The target was a DUF2129 domain-containing protein from Bacillota.

Target sequence: MDQRRIQVIVYTRKSSVQQKLSQFGHVVYVSKKMNYVCLYINEKQKDSIISKIKNLHGIQKIELGPEVLEAIK

Starting antibody Fv, numbered sequentially along each chain: VH: QVQLQQSGAELVKPGASVKLSCKASGYTFTSDIMYWVKQRPGQGLEWIGEIGPYYEYTNFNEKFKSKATLTVDKSSSTAYMQLSSLTSEDSAVYYCTRYDDEAYWGQGTLVTVSA VL: DIQMTQSPASLSVSVGETVTITCRASENIEDELAWYQQKQGKSPQLLVYAASKLADGVPSRFSGSGSGTQYSLKINSLQSEDFGSYYCQHLFMVPATFGGGTKLEIK

Modelled complex:
Amino acid sequence: MDQRRIQVIVYTRKSSVQQKLSQFGHVVYVSKKMNYVCLYINEKQKDSIISKIKNLHGIQKIELGPEVLEAIK
Amino acid sequence: QVQLQQSGAELVKPGASVKLSCKASGYTFTSDIMYWVKQRPGQGLEWIGEIGPYYEYTNFNEKFKSKATLTVDKSSSTAYMQLSSLTSEDSAVYYCTRYDDEAYWGQGTLVTVSA
Amino acid sequence: DIQMTQSPASLSVSVGETVTITCRASENIEDELAWYQQKQGKSPQLLVYAASKLADGVPSRFSGSGSGTQYSLKINSLQSEDFGSYYCQHLFMVPATFGGGTKLEIK
């Protein structure tokens, strides 16, 4: 069950937004010091998910990383 | 300790532009989003838009997207809003405020558009 | 855009009464709601954030409640300094719209 995923880094100080980001993908790191959340999202849903995240209040920046293929256990 | 100091009242002619300032002190300017609110005399509050000062990412109410431009000067901890093509509908008090659980508001800047 | 419908638009009450102001969102705003008080000629001041959390220095006679699309601000035992205008605002999505306001006047 391999799926292509893309890394997304979402910069926000708003803790309620940080908590909501797990609704969009697999959160792998939360930096309280640097105010970002790193998550992996399904590449096929990238545009839909990024559009939804952008519309949340309190987003300072969104960065996209490289695509990755991950095995599901 | 947190202060948002806004620029003084403006009397301007229709069709002109005006640039309002909001100087922040008492906190790390780049750590919080700054947003702007319009209030016409005797009326309610309208959210104009916001800017994250670190990355300068902006979001606007669609109503104001062609009217307002938001910028920052990180070295002076100052946010700016420029209002263009002024009409009488732009006569209002404009507030800057930082977002979070300790919402701090500037004192407001009165803009009067008069022929 | 999420519409915020605030009621009542005005209220005439006496000191000592209990007041409830309501705010309805057109969509679920997941408790991302703030209440503000504005005295005439002054900037708004935060009363409640995250629907129910009282801001620092706000008297305990103020309380916020609600979830989903329905939210309320309650003022127990109204004091003379509580008269003014009250606004709700959602902070869920952009634009972060305000309710139309409630003017609280002395009867």

All structures and outcomes below are model predictions, untested by experiment.

## Design 1

Heavy-chain Ser31Asp + Glu50Pro and light-chain Leu91Asn changed residues that contacted the target's Arg13, His57, and Lys14 and His57, respectively. When they were introduced, predicted affinity held, and the starting antibody remained the template.

Asp31 and Asn91 kept their backbone hydrogen bonds, which need no particular side chain. Pro50 lost the hydrogen bond to His57, and heavy-chain Asp32 its salt bridge to Arg13. New contacts, including heavy-chain Tyr35 against His57, may have compensated.

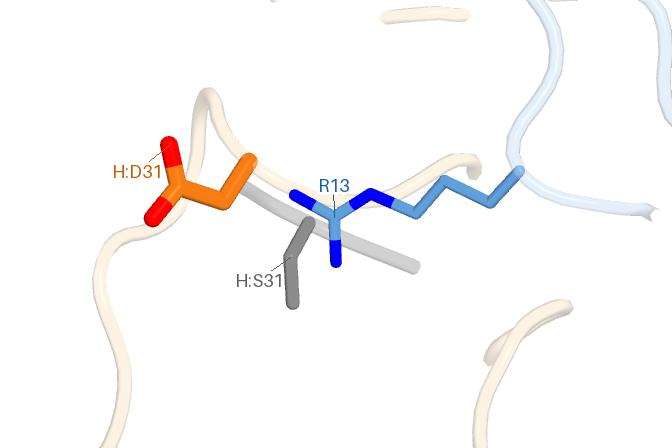
Heavy-chain Ser31Asp beside target Arg13, with the old side chain gray, the new one orange and target residues blue. Each close-up shows one of several predicted models, with close polar atoms joined by dashes; a bond that most other predictions lack is treated as absent in the text.

## Design 2

Heavy-chain Ser31Gln was combined with light-chain Glu32Asn + Val94Ser. Ser31 had touched target Arg13, Glu32 had formed salt bridges with Lys14 and Lys20 and a hydrogen bond with Ser16, and Val94 had rested against Asn55 and His57. Relative to the template, this design probably bound worse.

The model could not place it reliably. Neutral asparagine cannot form salt bridges, a plausible but unisolated cause.

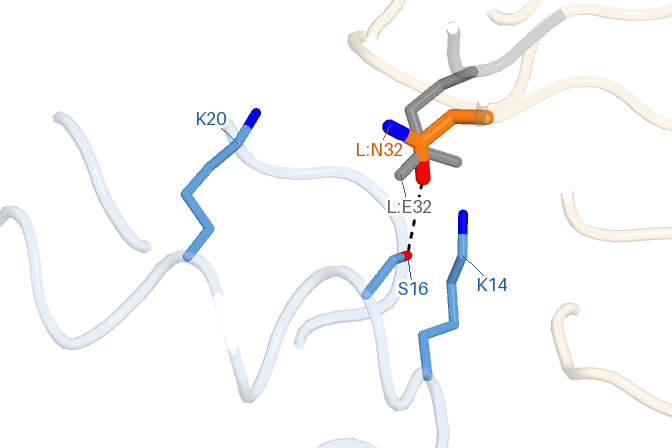
Light-chain Glu32Asn with target Lys14, Ser16 and Lys20.

## Design 3

Heavy-chain Ile33Val + Tyr55Leu accompanied light-chain Ala96Gln. Ile33 had lain against target Gly58 and Gln60, Tyr55 had covered Tyr11, Gln60 and Lys61, and Ala96 had grazed His57. By the model's reckoning, the variant was a weaker binder than the template.

Its position was uncertain. Both heavy-chain side chains shrank, possibly leaving the target's strand residues less well covered.

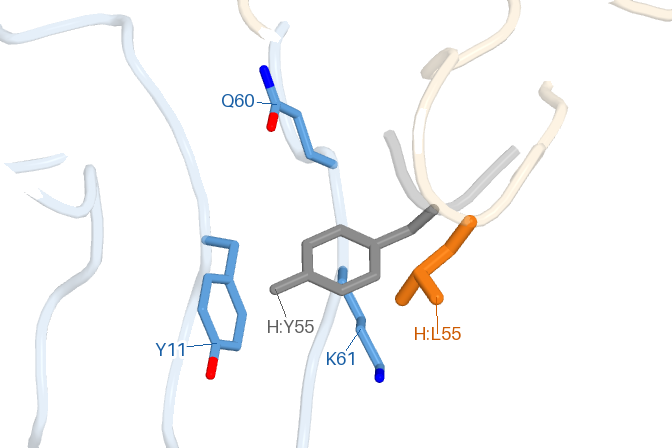
Heavy-chain Tyr55Leu, laid onto the template's pose, with target Tyr11, Gln60 and Lys61.

## Design 4

Heavy-chain Asp32Glu and light-chain Glu32Thr + Phe92Leu altered the acid paired with target Arg13, the acid bridging Lys14 and Lys20, and the ring against Lys20. Predicted binding went down.

No dependable structure emerged. Light-chain position 32 had again lost its charge, although the other substitutions may have contributed.

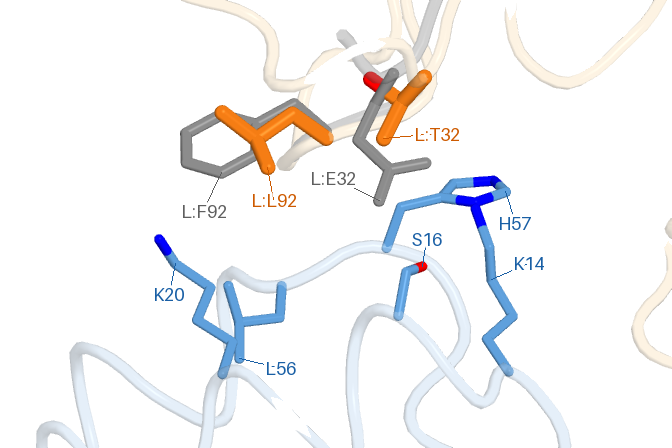
Light-chain Phe92Leu + Glu32Thr with target Lys14, Ser16, Lys20, Leu56 and His57.

## Design 5

Heavy-chain Asp32Tyr replaced the salt-bridge partner of target Arg13, and light-chain Val94Ile enlarged a residue touching Asn55 and His57. With both installed, the antibody was predicted to be a superior binder and became the template.

Tyr32 lay against Arg13, and Ile94 kept valine's contacts, including its backbone hydrogen bond to Asn55. An aromatic ring suits arginine's flat, charged end, and isoleucine offers more nonpolar surface. Either might have outweighed the losses, which included heavy-chain Glu50's bond to His57.

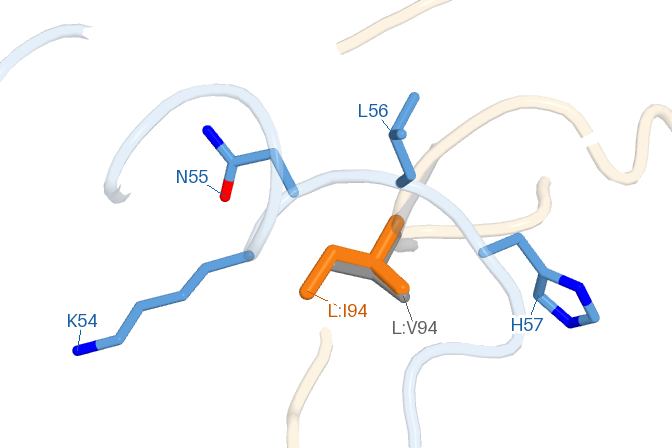
Light-chain Val94Ile with target Lys54, Asn55, Leu56 and His57.

## Design 6

Light-chain Glu32Tyr + Ile94Pro changed the acid between target Lys14 and Lys20 and the residue bonded to Asn55's backbone. Predicted affinity was greatly diminished versus the template.

The binding geometry was unresolved. Tyrosine lacks the negative charge and proline has no backbone NH, so both anchors may have suffered.

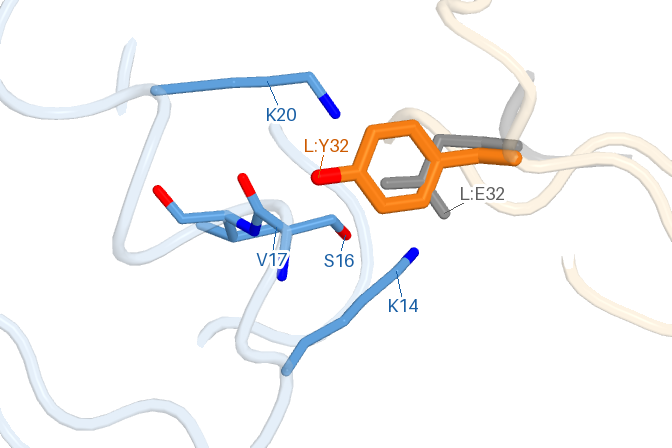
Light-chain Glu32Tyr, laid onto the template's pose, with target Lys14, Ser16, Val17 and Lys20.

## Design 7

Heavy-chain Ile33Arg + Asn59Leu came with light-chain Glu32Asp. Ile33 had touched target Gly58 and Gln60, Asn59 had no lasting contact, and Glu32 had held the two lysines. When these went in, predicted affinity fell sharply.

No trustworthy placement was found. Aspartate retained the charge but may have been too short, while arginine may have been too bulky and positive for this basic surface.

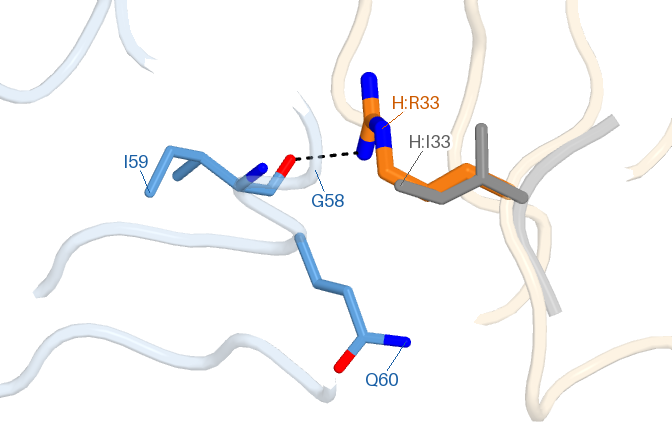
Heavy-chain Ile33Arg with target Gly58, Ile59 and Gln60.

## Design 8

Light-chain Glu30Trp + Glu32His replaced two acids that each formed a salt bridge with target Lys20. Relative to the template, the design probably bound far worse.

Its contacts could not be assigned reliably, but removing both acids presumably left the lysines without complementary charge.

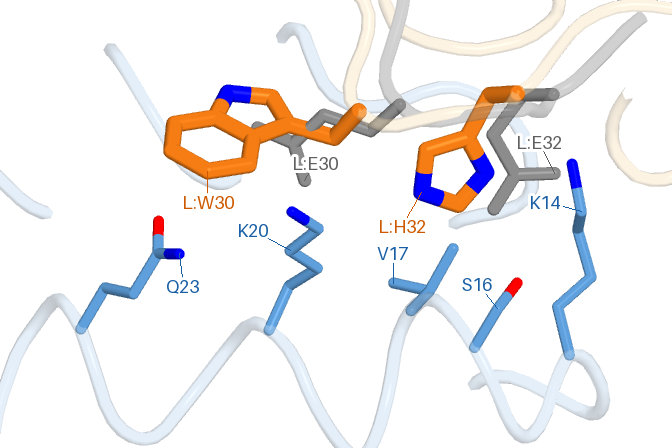
Light-chain Glu30Trp + Glu32His with target Lys14, Ser16, Val17, Lys20 and Gln23.

## Design 9

Heavy-chain Ser31Tyr altered a residue whose backbone bonded to target Arg13, and light-chain Glu32Asn revisited the partner of Lys14, Ser16 and Lys20. The model rated the variant a weaker binder than the template.

Placement was again uncertain. Glu32Asn had now fared poorly with different companions, strengthening the suspicion that the glutamate mattered.

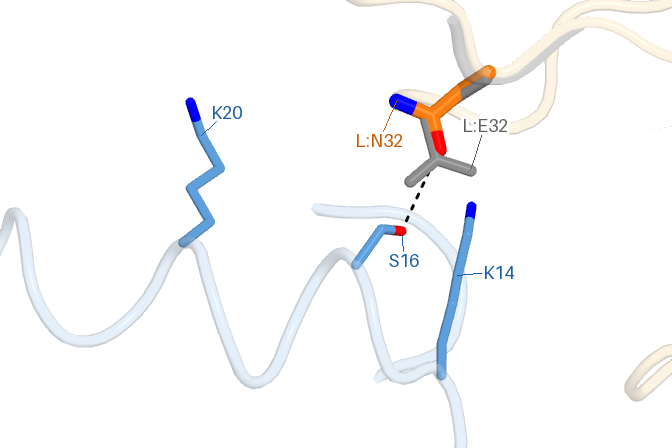
Light-chain Glu32Asn with target Lys14, Ser16 and Lys20.

## Design 10

Heavy-chain Gly52Ala and light-chain Met93Leu changed a glycine without stable target contacts and a methionine that only brushed Asn55, Leu56 and His57. Predicted binding went up substantially, and this design became the template.

Ala52 packed against target Gln60, as did heavy-chain Tyr55, while Leu93 settled against Asn55 and Leu56. Heavy-chain Ser31 lost its bond to Arg13. The added methyl group and the branched leucine probably filled loose spots, though their shares could not be separated.

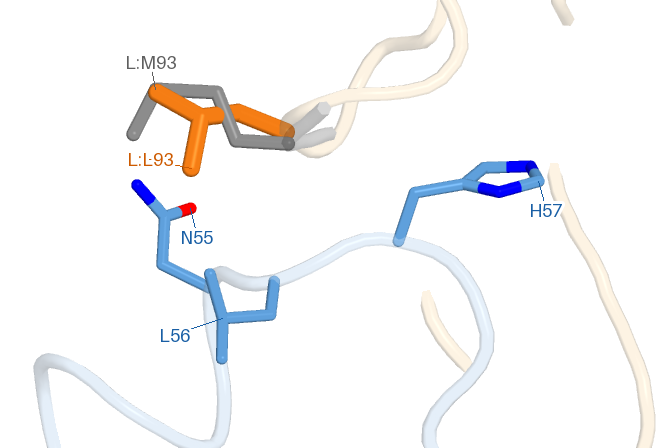
Light-chain Met93Leu with target Asn55, Leu56 and His57.

## Design 11

Heavy-chain Asp100Gln and light-chain Glu32Thr neutralized the salt-bridge partners of target Arg13 and of Lys14 and Lys20. With these installed, the antibody was expected to be an inferior binder.

Gln100 only skimmed Arg13, and Thr32 held no persistent contact. The lost charge pairs probably outweighed gains elsewhere, such as heavy-chain Glu50's restored bond to His57.

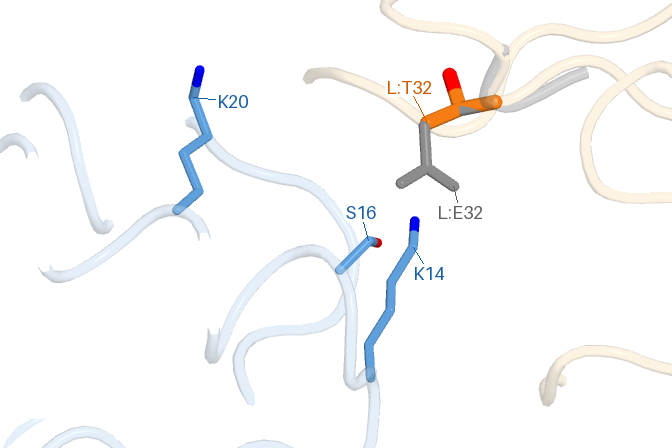
Light-chain Glu32Thr with target Lys14, Ser16 and Lys20.

## Design 12

Heavy-chain Ile33Pro + Tyr57Ser changed residues lying against target Gly58 and Gln60, and Gln60 and Lys61, respectively. Predicted affinity was roughly retained, and the template stood.

Pro33 still touched Gln60, and Ser57 hydrogen-bonded to its backbone. That bond may have offset the reduced packing and the loss of heavy-chain Ser31's bond to Gln60.

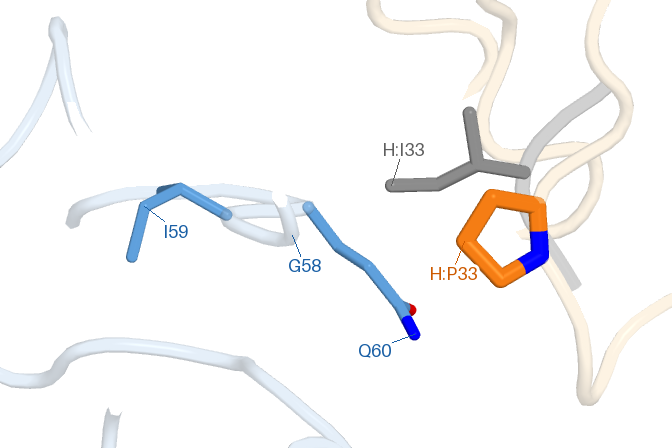
Heavy-chain Ile33Pro with target Gly58, Ile59 and Gln60.

## Design 13

Heavy-chain Ser31Asp + Tyr54Arg joined light-chain Leu91Thr. Ser31's backbone had bonded to target Gln60, Tyr54 had no regular contact, and Leu91 had engaged Lys14 and His57. When the three were introduced, predicted affinity rose, giving a new template.

Asp31 and Thr91 preserved the earlier contacts, Arg54 merely grazed Gln60, and heavy-chain Tyr57 left Lys61. These contacts did not explain the gain.

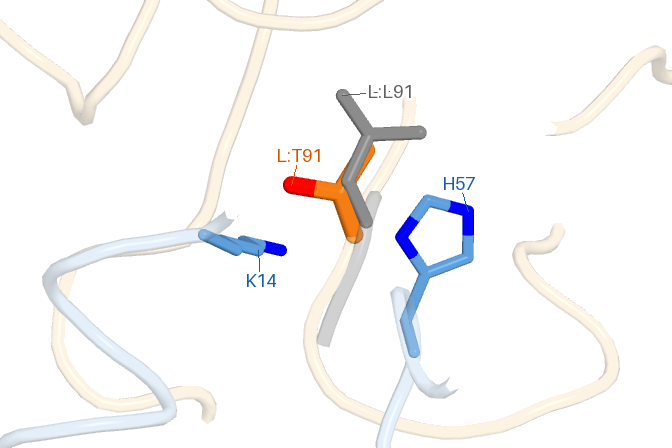
Light-chain Leu91Thr with target Lys14 and His57.

## Design 14

Heavy-chain Tyr32Phe removed a hydroxyl from a residue hydrogen-bonded to target Arg13, and light-chain Phe92Val removed the ring against Lys20. The design probably bound about as well as the template, which was kept.

Phe32 still lay against Arg13, and Val92 retained the backbone hydrogen bond to His57. Those interactions apparently mattered more than the hydroxyl or the packing on Lys20.

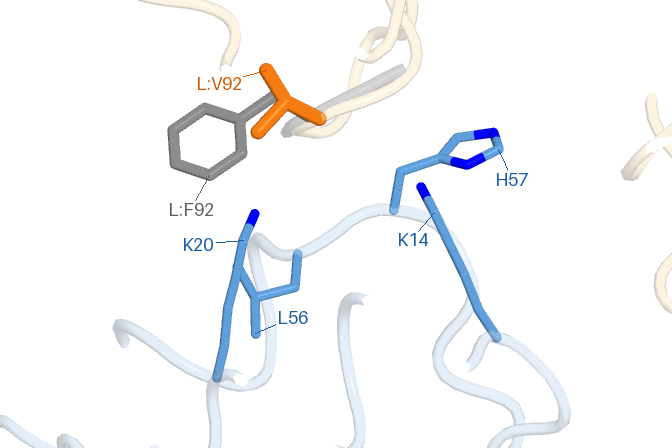
Light-chain Phe92Val with target Lys14, Lys20, Leu56 and His57.

## Design 15

Heavy-chain Thr30Ser + Tyr99Leu changed a threonine that brushed target Gln60 and a tyrosine that both packed against and hydrogen-bonded to His57. By the model's reckoning, this was a weaker binder than the template.

Ser30 had no consistent contact, and Leu99 scarcely reached His57. Losing tyrosine's ring and hydroxyl was the likelier cause, since Thr30 had made so little contact.

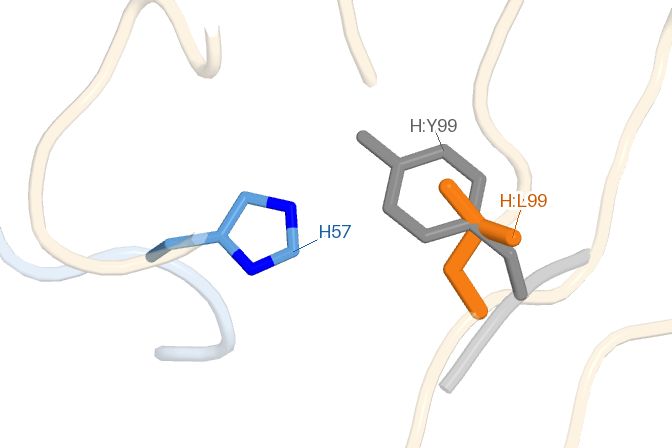
Heavy-chain Tyr99Leu with target His57.

## What the predictions favored

Design 13 was the best overall, with a confidently modelled interface and far better predicted binding than the start. It carried heavy-chain Ser31Asp + Asp32Tyr + Gly52Ala + Tyr54Arg and light-chain Leu91Thr + Met93Leu + Val94Ile.

Final sequence: VH: QVQLQQSGAELVKPGASVKLSCKASGYTFTDYIMYWVKQRPGQGLEWIGEIAPRYEYTNFNEKFKSKATLTVDKSSSTAYMQLSSLTSEDSAVYYCTRYDDEAYWGQGTLVTVSA VL: DIQMTQSPASLSVSVGETVTITCRASENIEDELAWYQQKQGKSPQLLVYAASKLADGVPSRFSGSGSGTQYSLKINSLQSEDFGSYYCQHTFLIPATFGGGTKLEIK

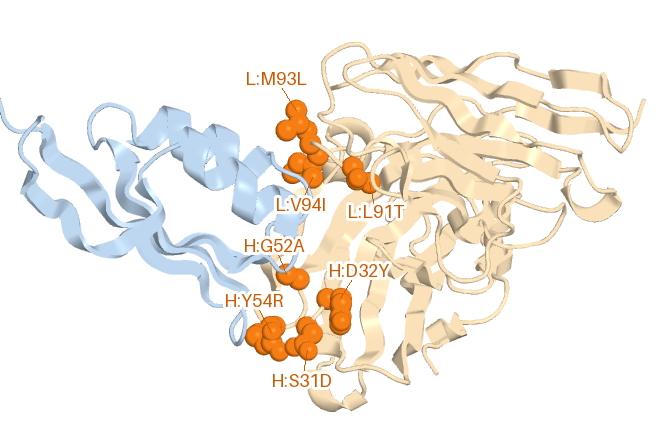
The final complex, with the target pale blue, the binder pale orange and side chains that differ from the start as orange spheres.

The predictions favored glutamate at light-chain 32, between target Lys14 and Lys20, supported by light-chain Glu30. Every design replacing Glu32 fared worse, even with aspartate, although it was never changed alone. Target Arg13 suited an aromatic ring at heavy-chain 32, and His57 a tyrosine at heavy-chain 99.

Around target Asn55 and Leu56, the model preferred branched nonpolar residues at light-chain 93 and 94. Around Gln60, it favored alanine at heavy-chain 52 and tyrosine at 55. Light-chain 91, 92 and 94 supplied backbone hydrogen bonds, and the first two tolerated some smaller side chains.

On the evidence of combined substitutions, the predictions argued against removing the acids facing the lysines, placing proline at light-chain 94 or arginine at heavy-chain 33, and exchanging heavy-chain Tyr55 or Tyr99 for leucine.